Mutating a minibinder against a DUF503 domain-containing protein

The target is a DUF503 domain-containing protein from Actinomycetota.

Target sequence: MHAAAVEIEIRIPDAQSLKDRRQVVRSLLDGARHRFGVSAAEVGGQDTWQSATLGFAVVASEARLVDEQLDAIDRFLWSRPEIEVLDGETHWLA

Starting binder sequence: SIKEKAEKNQKFADLIGKIEKDTIADFQEKVKENGGGASEQARKQFAQNLKIFAIAHKLIAEEAEKIAKAAE

In silico complex, binder last:
Amino acid sequence: MHAAAVEIEIRIPDAQSLKDRRQVVRSLLDGARHRFGVSAAEVGGQDTWQSATLGFAVVASEARLVDEQLDAIDRFLWSRPEIEVLDGETHWLA
Amino acid sequence: SIKEKAEKNQKFADLIGKIEKDTIADFQEKVKENGGGASEQARKQFAQNLKIFAIAHKLIAEEAEKIAKAAE
């Protein structure tokens, strides 16, 4: 088994409130969970409504499969017109 | 180095902990929104997440064992 976790910082440029931000974040997290079967969470950035830090955890039988899921998550986020992807940091285990 | 491997393992474990904490809080909120229950989809996603965390914690512990053996 192989595992990776990634932190991805995003902007939500059109968010007008914490409620707007929460709805966008929740949609992204639920979308990732549903599409890829990965763990997804908000792990930072809750003190402003125009930014968020998302965390994802991926496990698979092969490292190549973990890479493929990380790439799929990244493409999913980049496809979303409501957000801007800023930065990411990947933490591989072993 | 052993120090670098231990720091990397700890950073991974810390992030897993943050994801796990938020995942549990999110599920609890979904249960409250549904009057004490959860949809089948929400329950299946939560169960899948718990499996991911269990595997991640096992791998963290195995890496810690390898680091400890390398220090012998």

Every structure and binding effect described here is a computed prediction, and nothing has been measured.

The first mutant puts phenylalanine in place of both Lys18 and Glu33 in the binder's first helix, and it ranks far worse than the starting design. Phe18 rests against target Val43 as the lysine does, but Phe33 gives up a salt bridge to target Arg26 and finds no new partner. A hydrogen bond from binder Asp22 to the target backbone also disappears. These polar losses probably contribute, and the start remains the incumbent, the best design so far.

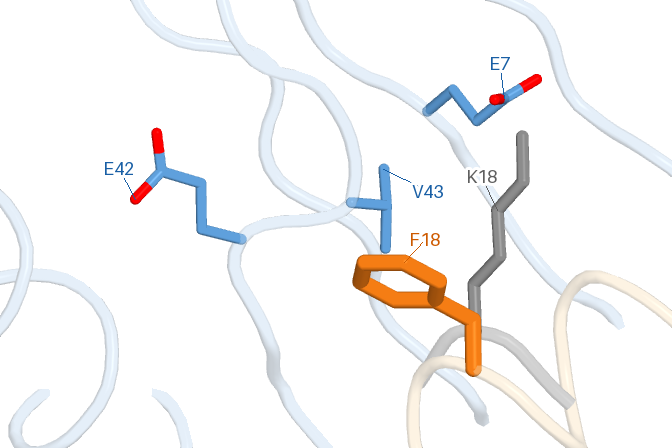
Phenylalanine in place of Lys18 near target Glu7, Glu42 and Val43, with the old side chain gray, the new one orange and target residues blue. Dashes in these pictures mark polar contacts in a single prediction; the description keeps to bonds found in a majority of the models.

With threonine in place of Phe12 and tyrosine in place of Asp22, predicted affinity is about the same. The small threonine keeps target His91 and Leu93 but no longer reaches the strand from Ala3 to Ala5, while Tyr22 lacks the aspartate's hydrogen bond to the backbone of target Glu42. A new salt bridge between binder Lys11 and target Glu89 may compensate.

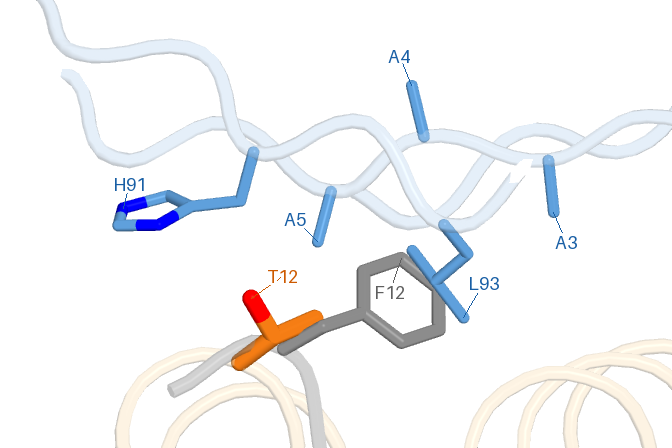
Threonine in place of Phe12, with target Ala3 to Ala5, His91 and Leu93.

Glutamine in place of Lys30, together with phenylalanine in place of Leu59, gives a predicted loss. On the second helix, Phe59 meets the same target residues as the leucine. Neutral Gln30, however, loses the salt bridge to target Asp30, and the one between binder Glu33 and target Arg26 goes too, making lost charge pairing the likelier cause.

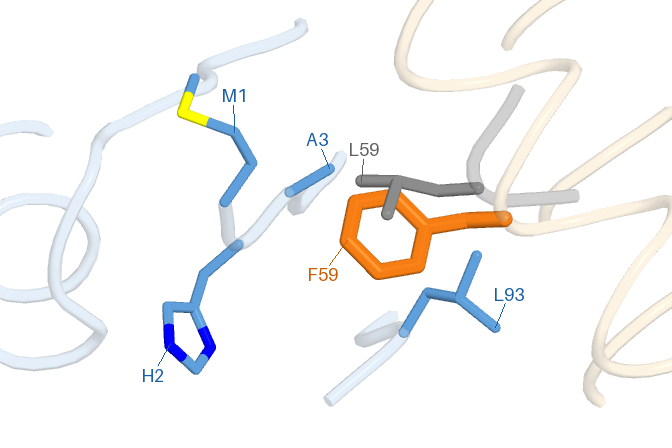
Phenylalanine in place of Leu59, with target Met1, His2, Ala3 and Leu93.

A mutant with glycine in place of Asp22 and asparagine in place of Gln48 ranks better. Whereas the glutamine only grazes Gly37 in a target loop, the shorter Asn48 forms a hydrogen bond to its backbone. Gly22 gives up most of the aspartate's contacts, but binder Glu29 gains a salt bridge to target Arg26. Either mutation could be responsible, and both pass into the new incumbent.

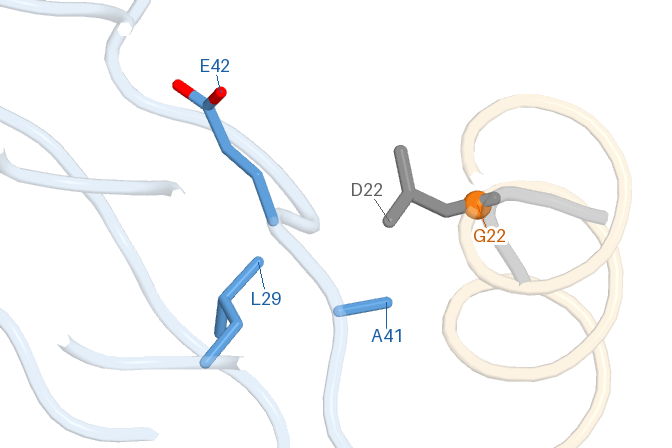
Glycine in place of Asp22, with target Leu29, Ala41 and Glu42.

Tyrosine in place of Phe12 and methionine in place of Leu59 leave the ranking essentially unchanged. Tyr12 covers the same target patch as phenylalanine, and flexible Met59 keeps the leucine's partners while adding target Ala3. Both appear to be conservative exchanges, and neither is kept.

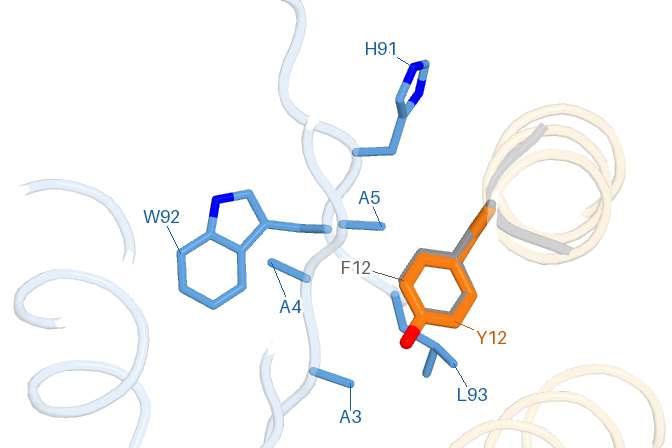
Tyrosine in place of Phe12, with target Ala3 to Ala5 and His91 to Leu93.

Predicted affinity is far lower with aspartate in place of Lys30 and leucine in place of Asn49. The charge reversal removes the salt bridge to target Asp30. Leu49 still lies against target Ser39, but its side chain cannot form the asparagine's hydrogen bond, and binder Asn48 also lets go of target Gly37. Losing polar links on both helices may explain the size of the drop.

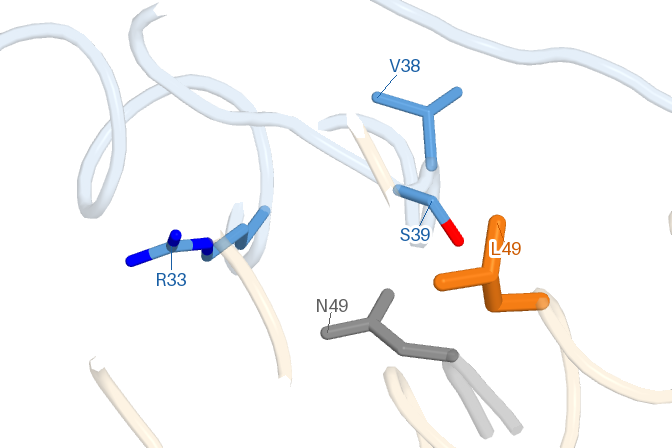
Leucine in place of Asn49, with target Arg33, Val38 and Ser39.

Isoleucine in place of Thr23 and arginine in place of Ile60 bring a large predicted loss. Both actually make closer contact than before, Ile23 with target Ala40 and Ala41, and Arg60 with target Leu93. The contacts do not explain this result, although setting a charge against a leucine could be costly.

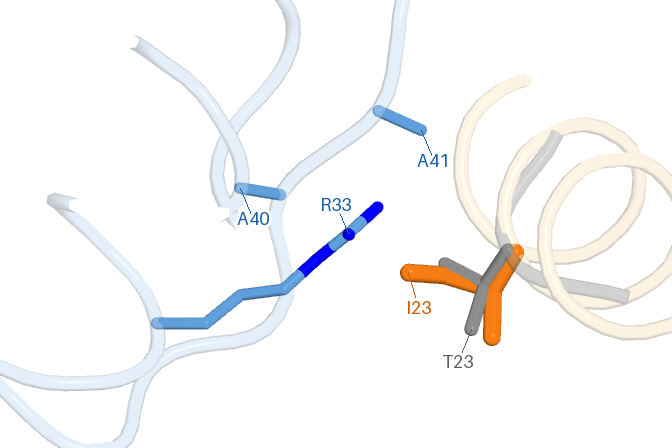
Isoleucine in place of Thr23, with target Arg33, Ala40 and Ala41.

The next mutant, with glutamine in place of Asp26 and serine in place of Gln45, ranks about level with the incumbent. Both positions face Arg33 on a target helix. Gln26 exchanges a salt bridge for a hydrogen bond, and the short Ser45 largely withdraws. A neutral polar partner at binder position 26 thus seems sufficient for this arginine.

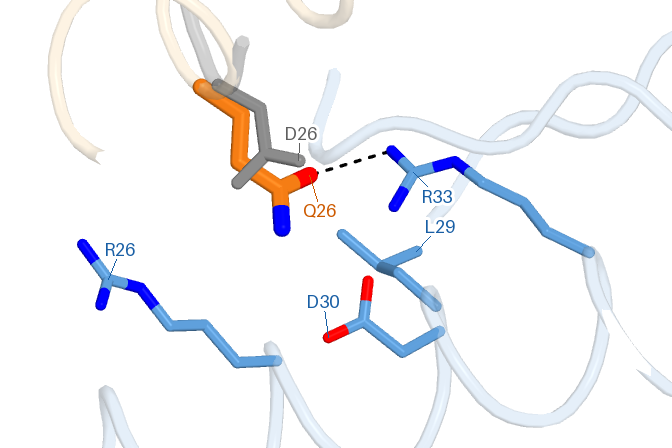
Glutamine in place of Asp26, with target Arg26, Asp30 and Arg33.

Putting tyrosine in place of Asn49 and phenylalanine in place of Ile52 makes little predicted difference. Tyr49 trades the hydrogen bond to target Ser39 for contact with Arg33, while Phe52 stays on target Ser39, Ala57 and Val59 but leaves Val38. Binder Asn48 and Ile55 lose contacts, perhaps offset by those that Lys8 and Phe12 gain near the target's C-terminus.

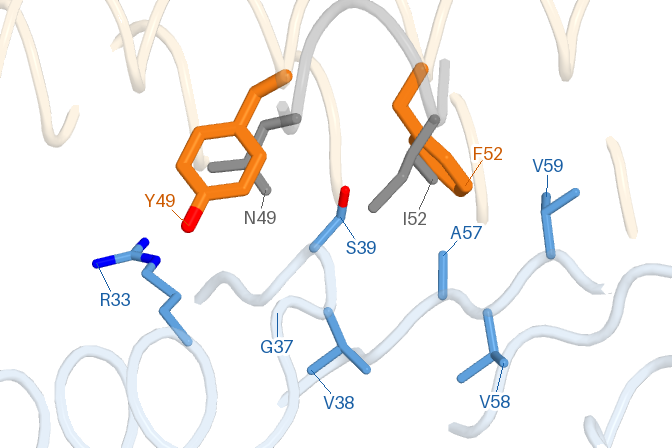
Phenylalanine in place of Ile52 and tyrosine in place of Asn49, with target Arg33, Ser39, Ala57 and Val59.

With isoleucine in place of Asp26 and tyrosine in place of Ile52, the design ranks far worse. Ile26 touches target Arg33 but cannot pair with its charge. Tyr52 only skims the strands on which the isoleucine sits, and binder Asn48 loses its backbone hydrogen bond. Since phenylalanine is tolerated at position 52, the added hydroxyl may suit this largely nonpolar patch poorly, though the lost salt bridge could matter as much.

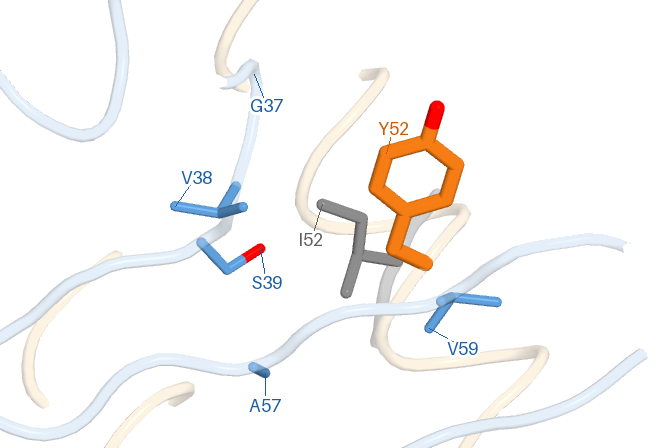
Tyrosine in place of Ile52, with target Val38, Ser39, Ala57 and Val59.

Leucine in place of Asn9 and aspartate in place of Gln45 yield a predicted gain. Their own contacts hardly change: Leu9 brushes target Leu93, and Asp45 stays against target Arg33, where a negative charge is plausibly favorable even without a salt bridge. Elsewhere, binder Lys8 forms a hydrogen bond to the backbone of target Ala94, and binder Phe12 reaches target Trp92. This mutant becomes the incumbent, with both mutations carried forward.

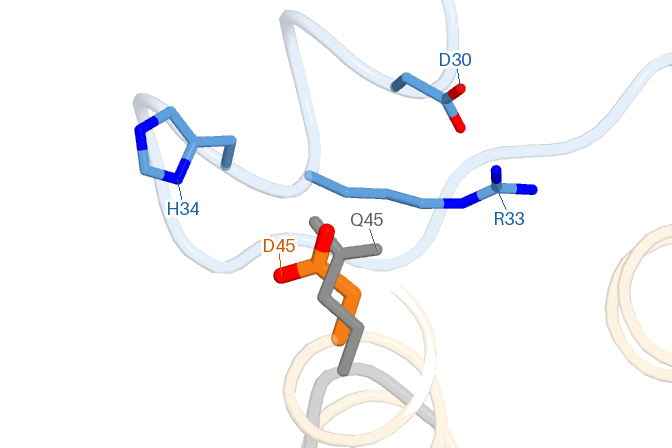
Aspartate in place of Gln45, with target Asp30, Arg33 and His34.

Predicted affinity is lower with phenylalanine in place of Lys30 and alanine in place of Phe53. Phe30 cannot keep the salt bridge to target Asp30, and Ala53 no longer reaches target Ser39. The incumbent's hydrogen bond from Thr23 to the backbone of target Ala40 is lost as well. Replacing Lys30 again accompanies a loss, which suggests that its charge matters.

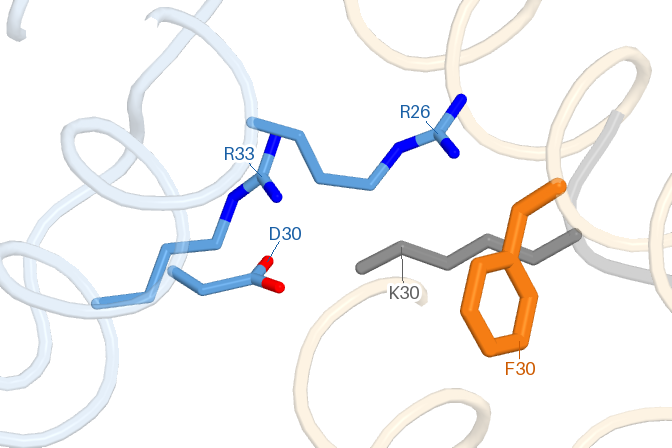
Phenylalanine in place of Lys30, with target Arg26, Asp30 and Arg33.

Proline in place of Gly35 and serine in place of Asn49 produce no clear change in rank. Position 35, in the binder's loop, makes no lasting contact with the target as either residue. Ser49 touches target Ser39 more lightly than asparagine does, while binder Ile52 picks up target Ala57, possibly balancing the change.

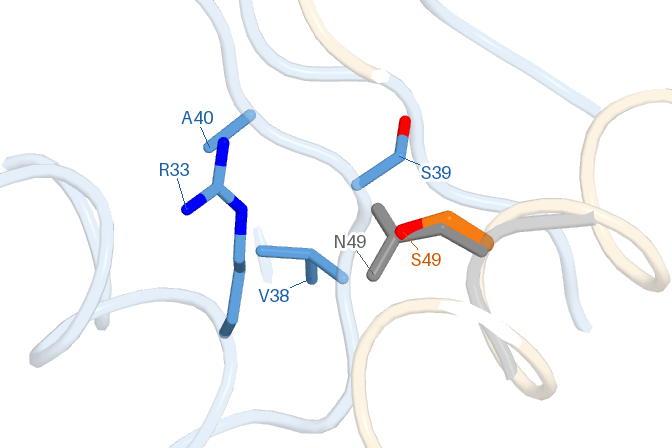
Serine in place of Asn49, with target Arg33, Val38, Ser39 and Ala40.

Serine in place of Asn49, now paired with lysine in place of His57, also ranks about the same. Neither side chain at binder position 57 engages the target steadily, and Ser49 again loosens the contact with target Ser39. A small polar residue appears adequate at position 49.

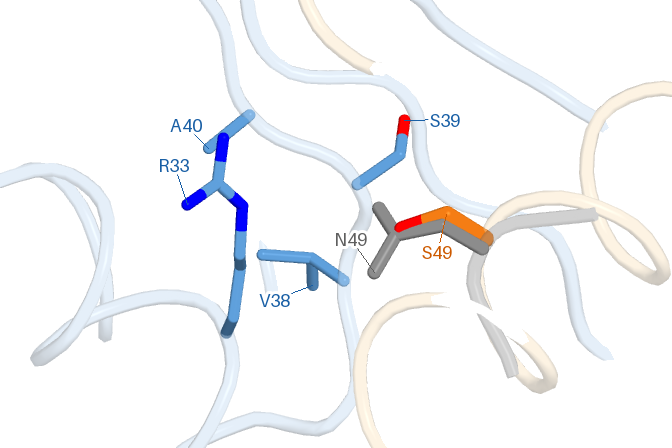
Serine in place of Asn49, beside target Arg33 and Val38 to Ala40.

A mutant carrying tyrosine in place of Asn49 and tryptophan in place of Ile52 ranks worse. Trp52 spreads onto target Ala57 and Val58 but leaves Val38, and Tyr49 shifts from target Ser39 to Arg33. Binder Thr23, Gln41 and Asp45 all lose contacts. Because Tyr49 is tolerated beside Phe52 in an earlier background, the bulkier tryptophan may be unsettling the fit.

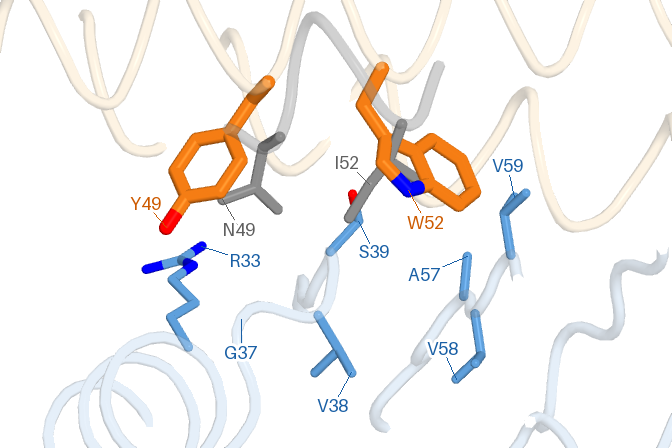
Tryptophan in place of Ile52 and tyrosine in place of Asn49, with target Arg33, Ser39 and Ala57 to Val59.

With methionine in place of Thr23 and glutamine in place of Asn49, predicted affinity hardly moves. Met23 forfeits the hydrogen bond to the backbone of target Ala40. The longer Gln49 bonds to that backbone instead, as well as to target Arg33 and Ser39, so the two effects may cancel.

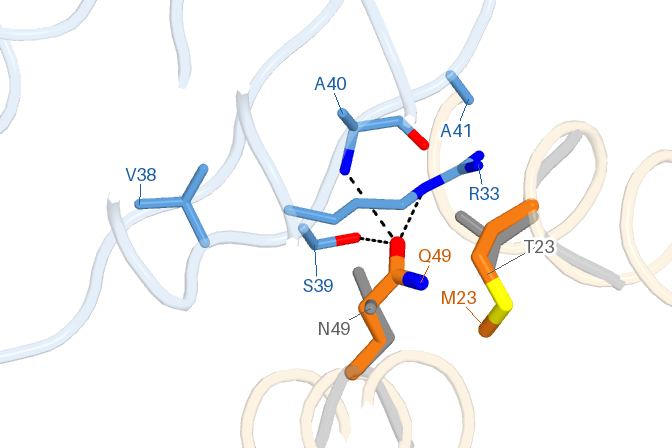
Glutamine in place of Asn49 and methionine in place of Thr23, with target Arg33, Ser39, Ala40 and Ala41.

Leucine in place of both Gly22 and Asn49 gives a large predicted loss. Leu22 settles against target Ala41 and Val43, and Leu49 stays on target Ser39, yet binder Thr23 loses its hydrogen bond and Gln41 and Asp45 lose packing against the target helix. Bulk at position 22 is a doubtful explanation, since tyrosine is tolerated there earlier. Leu49 appears in two large losses and is the stronger suspect, although it is never tested alone.

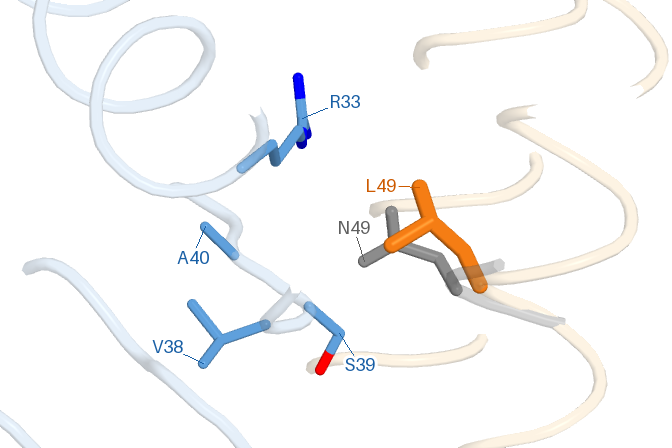
Leucine in place of Asn49, with target Arg33, Val38, Ser39 and Ala40.

Valine in place of Leu9 and threonine in place of Phe53 rank about even with the incumbent. Val9 sits more closely against target Leu93, while Thr53 retains only a light touch on target Ser39. The ring at position 53 seems dispensable, unless the valine is making up for it.

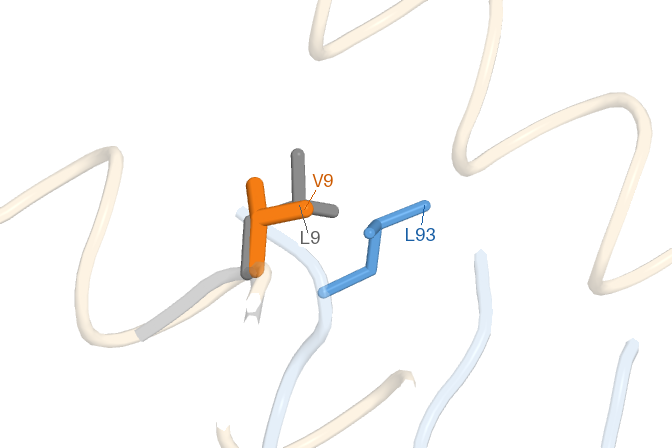
Valine in place of Leu9, with target Leu93.

Serine in place of Asn49, combined with alanine in place of Glu63, brings neither a predicted gain nor a loss. Ser49 keeps the contact with target Ser39, and position 63 remains marginal beside target Leu93. Binder Lys8 releases target Trp92 and Ala94 at no apparent cost, which suggests that those contacts contribute little.

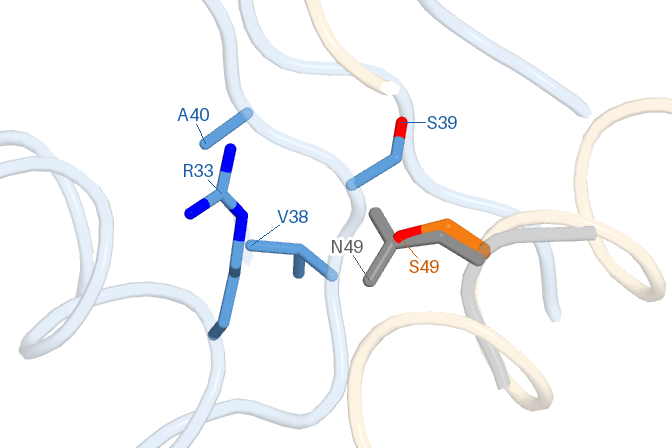
Serine in place of Asn49, near target Arg33, Ser39 and Ala40.

The best design overall has leucine in place of Asn9, glycine in place of Asp22, aspartate in place of Gln45 and asparagine in place of Gln48. It ranks far better than the start, and its interface is predicted with confidence.

Final binder sequence: SIKEKAEKLQKFADLIGKIEKGTIADFQEKVKENGGGASEQARKDFANNLKIFAIAHKLIAEEAEKIAKAAE

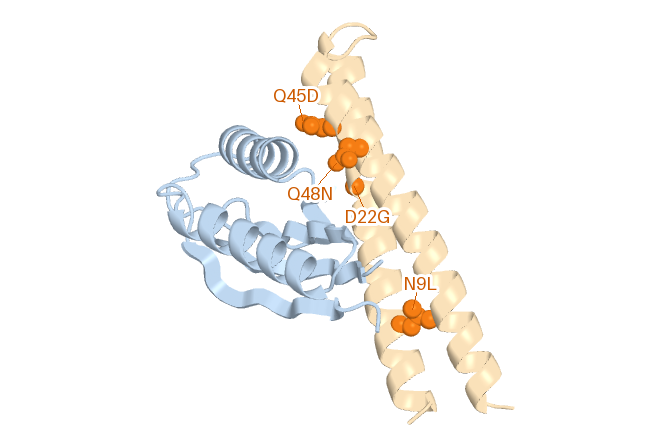
The final complex, with the target pale blue, the binder pale orange and the side chains that differ from the start as orange spheres.

The predictions favor a binder that covers the target's strands with nonpolar side chains, here Phe12, Leu15 and Ile19 from the first helix and Ile52, Ile55 and Leu59 from the second. Position 12 tolerates tyrosine or threonine, whereas position 52 does best with isoleucine or phenylalanine. Along the target's charged helix they favor complementary partners: binder Lys30 for target Asp30, binder Glu29 and Glu33 for target Arg26, and acidic or polar residues at binder positions 26 and 45 for target Arg33. Between these regions, the best design has glycine at 22, an Asn48 that bonds to the backbone of target Gly37, and a side chain capable of hydrogen bonding at 49, facing target Ser39.

The predictions disfavor removing the charge of binder Lys30 or Glu33, and placing leucine at 49, isoleucine at 26, or tyrosine or tryptophan at 52. They also disfavor Ile23 combined with Arg60. Because every mutant changes two residues, each preference for a single position remains an inference.